# A two-helix minibinder on an HNH-motif protein

The surface covered by the binder lay in the C-terminal part of an HNH endonuclease signature motif containing protein from Enterobacteriaceae, where helices, strands and loops came together. The binder was a two-helix design of 66 residues.

Target: MTADIDDIPLDVDDQRKIILRQIKQRRGQKTFRDTLISQAAKCAISGCEIIDILEAAHITAYKNDTHNHISNGLLLRCDMHTLYDLDLFAIDPDSFVIYFAPQIQDKEYVKYHGKKLHVAYKINHGALVERWKRFTEKYALTVVNSLNLTMHV

Starting binder: DEDEDEDEEERIKYLLQLAYAFAKSALRRLERELRKGGKNPKIRRKIKMARRLLAKIRRMLRRFER

Here is the predicted structure of the unmutated complex.
């Protein structure tokens, strides 16, 4: 975006519309992050308190800035946010237990497998259900196959 | 060699926790179908099988609770 702004001058109305949309998007994203930080200034999974590497993750896909309610958000360390978006972990919507994908073996992440998520605000249950459904469908066969190979039965 | 055995048991526990969570999700889906469709013998049999599977996985997981 910024690299090419000087090559082609925009019409005044077009420039104003682009700037206003960008301001609204940035303000909505900033408000979402600030609200999550105000609840707990730490990663919801690891407890990391280094604010500069914490990101506001949406549980369901972000649609617009006016629906950035904290019930659809988790404050996550940047690596956890990437793993979440890649469906490499999910949260059981009923137990709040964290589960990592069957191929994850790095001890930095598997140490959180089976632990409860603790947040001080109410999470949107339906948002967790949608993420959980995708996760379980993606990995059900892999889990069975991995158990058969590991247990040799 | 004791480290390898502990890593293998940790791996088995890891996978059993996933299997338990997935089986429980499947059971909840079947229970909703039964409520919507009334009596269905195929759904009731699947529920019975899912409950047996969950009980088996839970027994296996007890080895790791000490």
């Amino acid at each position: 975006m910024t690299a090419d702004i000087d090559d082609i001058p925009l019409d005044v109305d077009d420039q104003r519309k682009i700037i206003l949309r960008q301001i609204k998007q940035r303000r909505g994203q900033k408000t979402f992050r600030d609200t999550l930080i105000s609840q707990a200034a730490k990663c919801a999974i690891s407890g990391c308190e280094i604010i500069d590497i914490l990101e506001a993750a949406h549980i369901t896909a972000y649609k617009n800035d006016t629906h950035n309610h904290i019930s659809n958000g988790l404050l996550l360390r940047c690596d956890m946010h990437t793993l979440y978006d890649l469906d490499l972990f999910a949260i059981d919507p009923d137990s709040f237990v964290i589960y990592f994908a069957p191929q994850i073996q790095d001890k930095e992440y598997v140490k959180y497998h089976g632990k409860k998520l603790h947040v001080a605000y109410k999470i949107n249950h339906g948002a967790l259900v949608e993420r959980w459904k995708r996760f379980t469908e993606k990995y059900a066969l892999t889990v069975v196959n991995s158990l058969n190979l590991t247990m040799h039965v | 060699d004791e480290d390898e055995d502990e890593d293998e048991e940790e791996r088995i526990k890891y996978l059993l926790q996933l299997a338990y969570a997935f089986a429980k999700s499947a059971l909840r889906r079947l229970e909703r179908e039964l409520r919507k469709g009334g009596k269905n013998p195929k759904i009731r049999r699947k529920i019975k099988m899912a409950r047996r599977l969950l009980a088996k996985i839970r027994r296996m997981l007890r080895r790791f609770e000490r």

All structures were computed, as was every verdict on whether binding rose, fell or held steady; nothing was measured. Each trial was compared with the parent sequence, the best design up to that point. Below, residues numbered up to 66 belong to the binder, and those above 90 to the target.

## Helix 1 and the target's aromatic residues

Trial 1 made the replacements Y14F/Q17V/F22I/R29W. Tyr14 had nestled among Phe100, Pro102, Val110 and His113, hydrogen bonding to nearby target backbone. Gln17 had touched His113, Phe22 had spanned Trp132 to Val143, and Arg29 had no lasting contact. The variant was predicted to bind better and became the parent sequence. Phe14 kept the site without the hydroxyl's bonds, Val17 added Tyr99, Ile22 touched Thr136 and Ala140, and Trp29 stayed free. Nonpolar packing may have improved, but no single replacement could be credited.

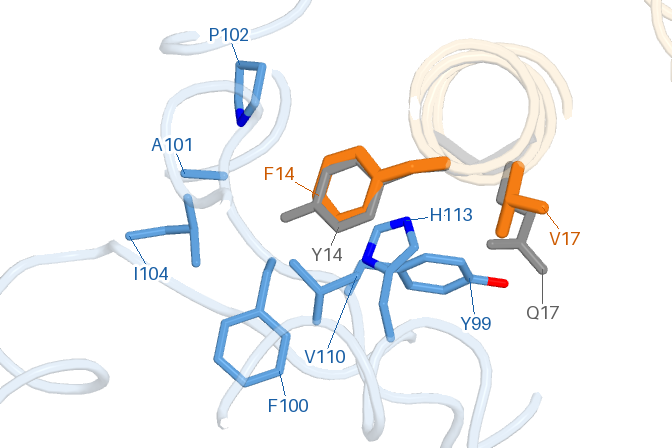
Y14F/Q17V near Tyr99, Phe100, Pro102 and His113, with old side chains gray, new ones orange and target residues blue. In every panel, a dashed line is a polar contact in that particular model; only those that persist from model to model count as bonds in the text.

## Helix 2 and the target's tail

Trial 2 introduced K48R/R52H/K56Q at positions without steady target contacts. Predicted binding was unchanged, and the parent sequence stayed. Arg48 remained free, His52 grazed His152 and Gln56 met Leu149. Contacts gained by neighboring residues were perhaps offset by losses at Ile12 and Met60.

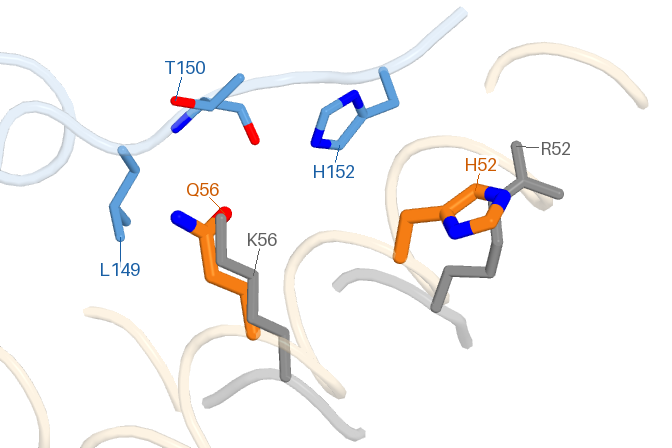
K56Q/R52H beside Leu149, Thr150 and His152.

Trial 3, A23F/R52H/K56Q, also replaced residues that lacked steady contacts. It was predicted to boost binding and was carried forward. Phe23 covered Ala140 and Val144. His52 and Gln56 both hydrogen bonded to Thr150, and His52 also bonded to the His152 backbone and lay against Met151 and Val153. Since the same pair had brought no gain alongside K48R, Phe23 may have helped seat helix 2 against the tail.

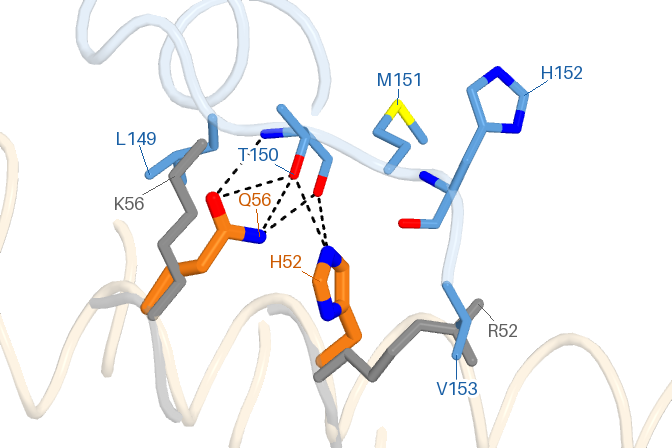
R52H/K56Q along Leu149 to Val153, with the old binder superimposed on the new pose.

In trial 4, R11T/R28K/H52N/I57E, the replaced residues were Arg11, which bonded to the Pro102 backbone, Arg28, which paired with Asp94, His52 on the tail, and Ile57 on Leu149. Predicted binding was reduced. Thr11 bonded to Gln105 and Lys28 kept the salt bridge, but Asn52 only brushed the tail and Glu57 lost Leu149. A looser hold on the tail was a likely cause.

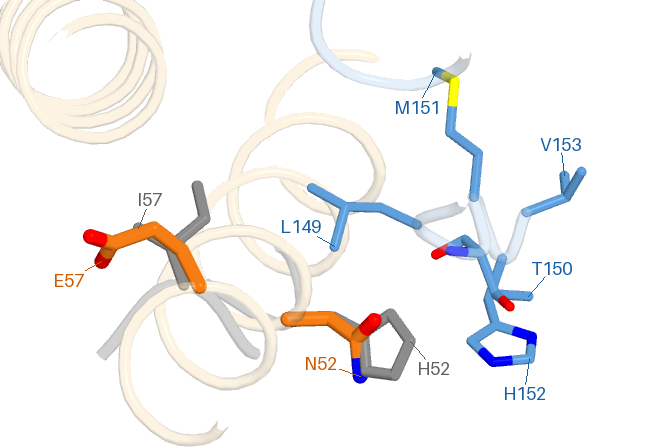
H52N/I57E opposite Leu149 to Val153.

## The central face of helix 1

Trial 5 tested L15I/L16D/A21L/F23M. Both leucines had rested on Leu147, Leu15 also on Pro102, Ala21 on Tyr99 and Trp132, and Phe23 on Ala140 and Val144. This design was predicted to bind far worse. No reliable complex emerged, so explanations were tentative: Asp16 put charge beside a hydrophobic residue, and Leu21 may have been too bulky.

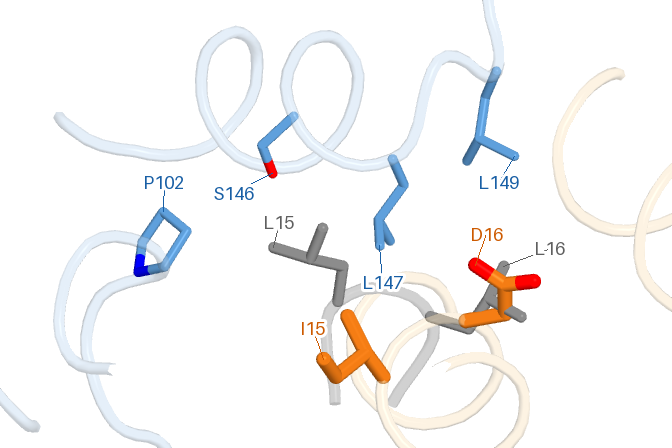
L15I/L16D near Pro102, Ser146, Leu147 and Leu149.

Trial 6, D7E/L15E/A21S/I22V, altered Asp7, the salt-bridge partner of Lys107, along with Leu15, Ala21 and Ile22, which now reached Thr136, Tyr139, Ala140 and Val143. Predicted binding was sharply reduced, and the binder's placement was uncertain. Burying a glutamate between Pro102 and Leu147 would plausibly be costly.

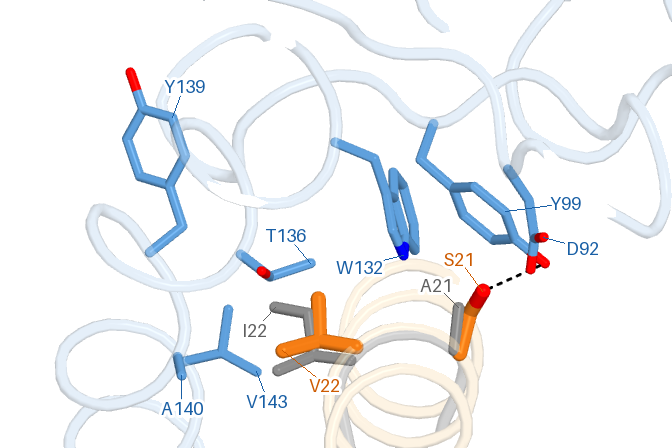
I22V/A21S near Tyr99, Trp132, Thr136 and Tyr139.

Trial 7 combined F14W/A19S/K48M/L53Q. Phe14 had filled the site by Phe100, Ala19 had touched Val143, Lys48 had skimmed Val153, and Leu53 had sat among Val144, Leu149 and Met151. The set was predicted to diminish binding greatly. Trp14 gained a hydrogen bond to His113 but lost Val110, Ser19 made only glancing contact, and Met48 and Gln53 made none that lasted. Leu15 and Leu18 left Pro102, suggesting that the larger ring displaced the helix.

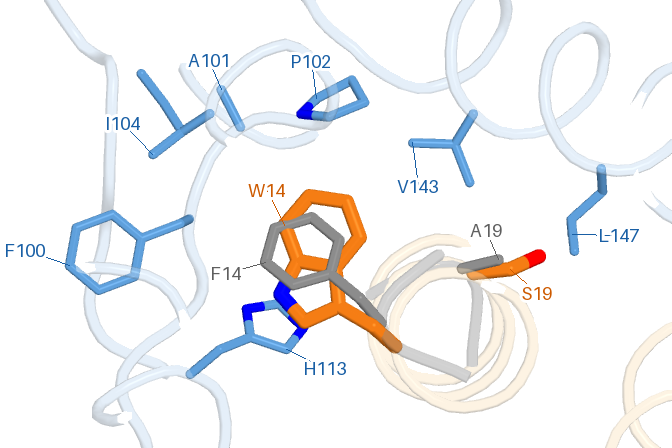
F14W/A19S near Phe100, Pro102, His113 and Val143.

Trial 8 brought D7L/L15P/V17F/F23L, affecting the Lys107 salt bridge, Leu15 on Pro102 and Leu147, Val17 on Tyr99 and His113, and Phe23 on Ala140 and Val144. The variant was predicted to bind much worse, with no trustworthy arrangement of the complex. Proline lacks the amide hydrogen needed within a helix and may have distorted the binding face.

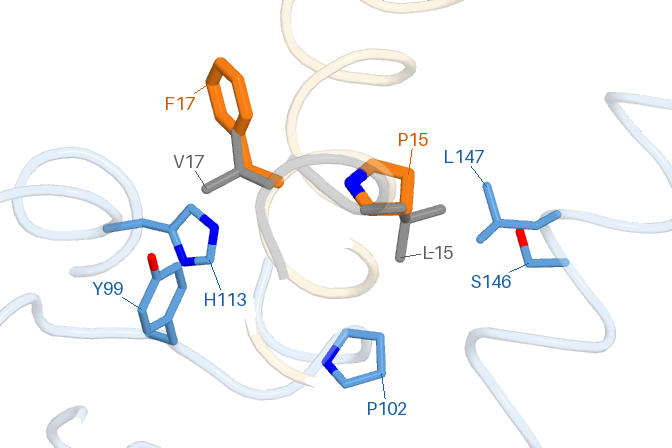
L15P/V17F near Tyr99, Pro102, His113 and Leu147.

## The rim and the core

Trial 9, E9R/K24R/R58K, exchanged charged residues with no stable hold on the target. Predicted binding stayed about the same, so the parent sequence was retained. The new side chains also remained free, which probably explained why even a charge reversal was tolerated.

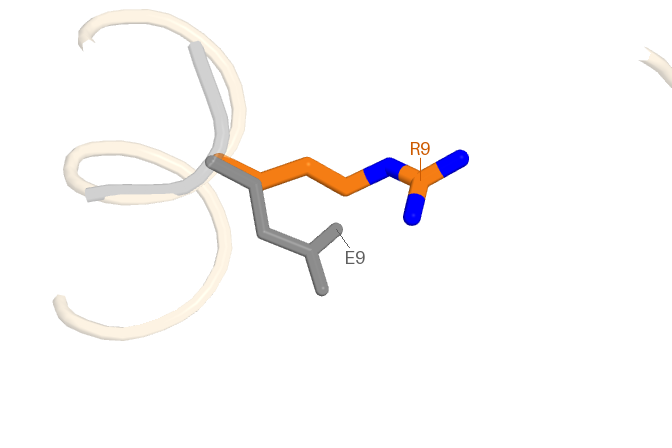
E9R, with no target residue close enough to be drawn.

Trial 10 made F14L/L18Y/A21G/I57T. Phe14 had occupied its site by Phe100, while Leu18 had lain among Tyr99, Pro102, Phe135 and Val143. Ala21 had faced Tyr99 and Trp132, and Ile57 had touched Leu149. Predicted binding fell steeply, and no dependable binding mode was found. Tyr18 may have crowded its site, while Leu14 and Gly21 offered less packing surface.

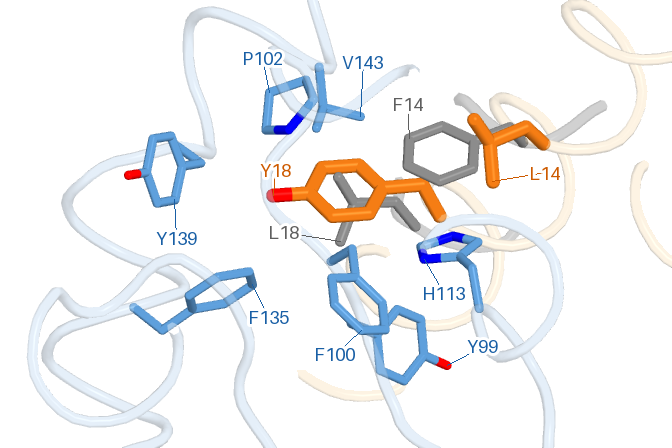
L18Y/F14L near Tyr99, Phe100, Pro102 and Phe135.

In trial 11, R11H/I47V/F64L, only Arg11 had been in steady contact, with Gln105 and the Pro102 backbone. Predicted binding was essentially unchanged, and the replacements were not kept. His11 still touched Gln105 without the backbone bond, and Val47 and Leu64 stayed free. That bond apparently contributed little.

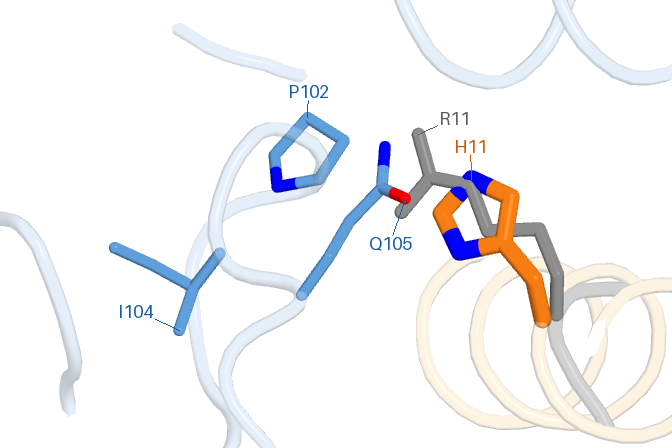
R11H beside Pro102, Ile104 and Gln105.

## Around Val143 and the tail

Trial 12 tried S25V/R28K/H52F/L53Y. Ser25 had hydrogen bonded to Trp132, Arg28 had paired with Asp94, and His52 and Leu53 had held the tail. The design was predicted to bind worse. Val25 lay against Trp132 and Thr136 without that bond, and Lys28 kept the salt bridge, but Phe52 and Tyr53 both disengaged. Phenylalanine could not supply histidine's hydrogen bonds, and tyrosine probably fitted leucine's site poorly.

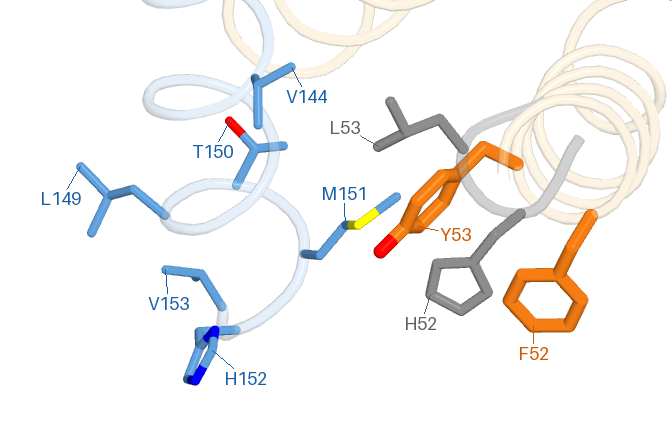
H52F/L53Y opposite Val144 and Leu149 to Val153.

Trial 13 was E10D/L15M/A19K/M49I. Glu10 had been free, Leu15 had touched Pro102 and Leu147, Ala19 had faced Val143, and Met49 had met Met151. A large reduction in binding was predicted. Asp10 stayed free, Met15 traded Leu147 for Val143, Lys19 lay on Val143 and Leu147, and Ile49 lost contact. His52 also lost its bonds to Thr150. A long, charged residue on this nonpolar patch may have unsettled both helices.

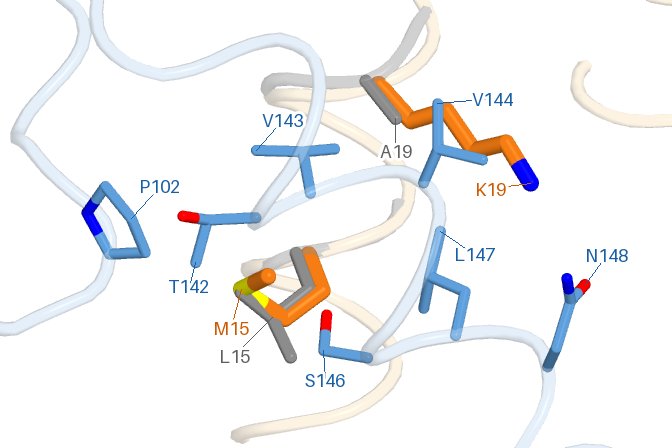
L15M/A19K near Pro102, Val143 and Leu147.

Trial 14 introduced I12V/A19L/L53Y/Q56I. Ile12 had grazed Leu147, Ala19 had touched Val143, Leu53 had bridged Val144 and the tail, and Gln56 had bonded to Thr150. These replacements were predicted to diminish binding. Val12 reached Thr150 and Leu19 added Leu147, but Tyr53 and Ile56 came away from the target. The added packing seemingly could not make up for the released tail.

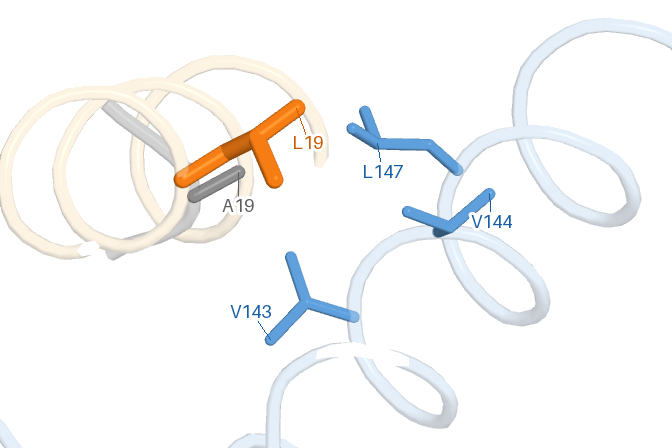
A19L beside Val143, Val144 and Leu147.

Trial 15, I12M/M49I/L53R, replaced Ile12 at the edge of Leu147, Met49 on Met151, and Leu53 among Val144, Leu149 and Met151. Predicted binding was reduced. Met12 only skimmed Thr150, and neither Ile49 nor Arg53 held a contact. Like glutamine and tyrosine, arginine seemed ill suited to the compact nonpolar site at position 53.

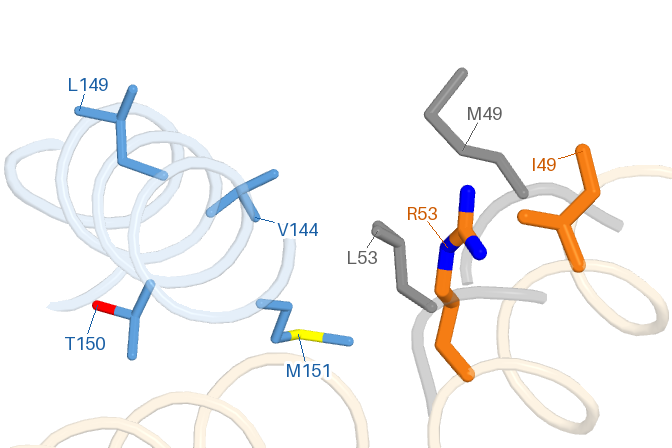
L53R/M49I near Val144, Leu149 and Met151.

Trial 16 tested L18F/R28H/M60V. Leu18 had sat among Tyr99, Pro102, Phe135 and Val143, Arg28 had paired with Asp94, and Met60 had brushed Leu147 and Leu149. The variant was predicted to bind far worse. Phe18 reached His113 and Tyr139 but left Pro102, His28 lost the salt bridge, and Val60 was free. Phe14, Leu15 and Ala19 also lost contacts, hinting that the ring pushed helix 1 out of place.

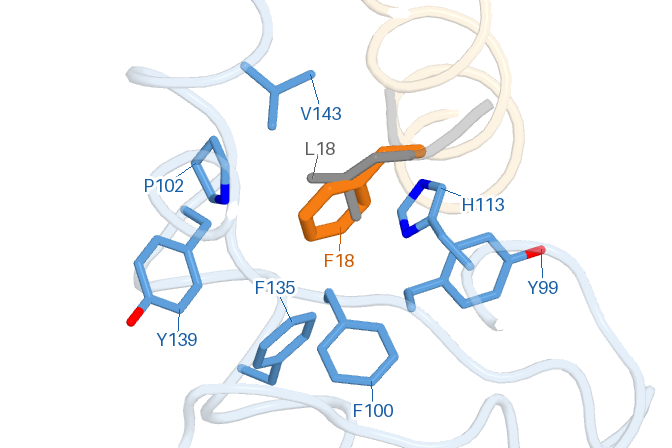
L18F near Tyr99, Pro102, Phe135 and Tyr139.

## The whole interface

The best design came from trial 3. It carried Y14F/Q17V/F22I/A23F/R29W/R52H/K56Q and was predicted to bind better than the starting binder, in a confidently modelled complex.

Final binder: DEDEDEDEEERIKFLLVLAYAIFKSALRWLERELRKGGKNPKIRRKIKMARHLLAQIRRMLRRFER

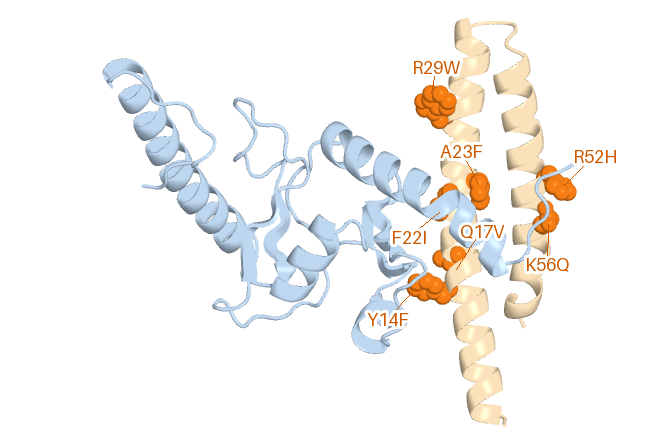
The final complex, with the target pale blue, the binder pale orange and side chains that differ from the start as orange spheres.

Because replacements always came in groups, preferences at single positions remained inferences. On helix 1, the predictions favored a closely fitted nonpolar face: phenylalanine at 14 and 23, leucine at 15, 16 and 18, valine at 17, isoleucine at 22, and small alanines at 19 and 21. At its edges, Asp7, Ser25 and Arg28 supplied polar partners for the target's Lys107, Trp132 and Asp94.

On helix 2, the predictions favored Met49, Leu53 and Ile57 against the tail's hydrophobic side chains, with His52 and Gln56 hydrogen bonding around Thr150. Position 11 and outlying positions such as 9, 24, 47, 58 and 64 tolerated change. The predictions argued against charge at 15, 16 or 19, proline within helix 1, aromatic rings at 18, tryptophan at 14, and polar or bulky residues at 53.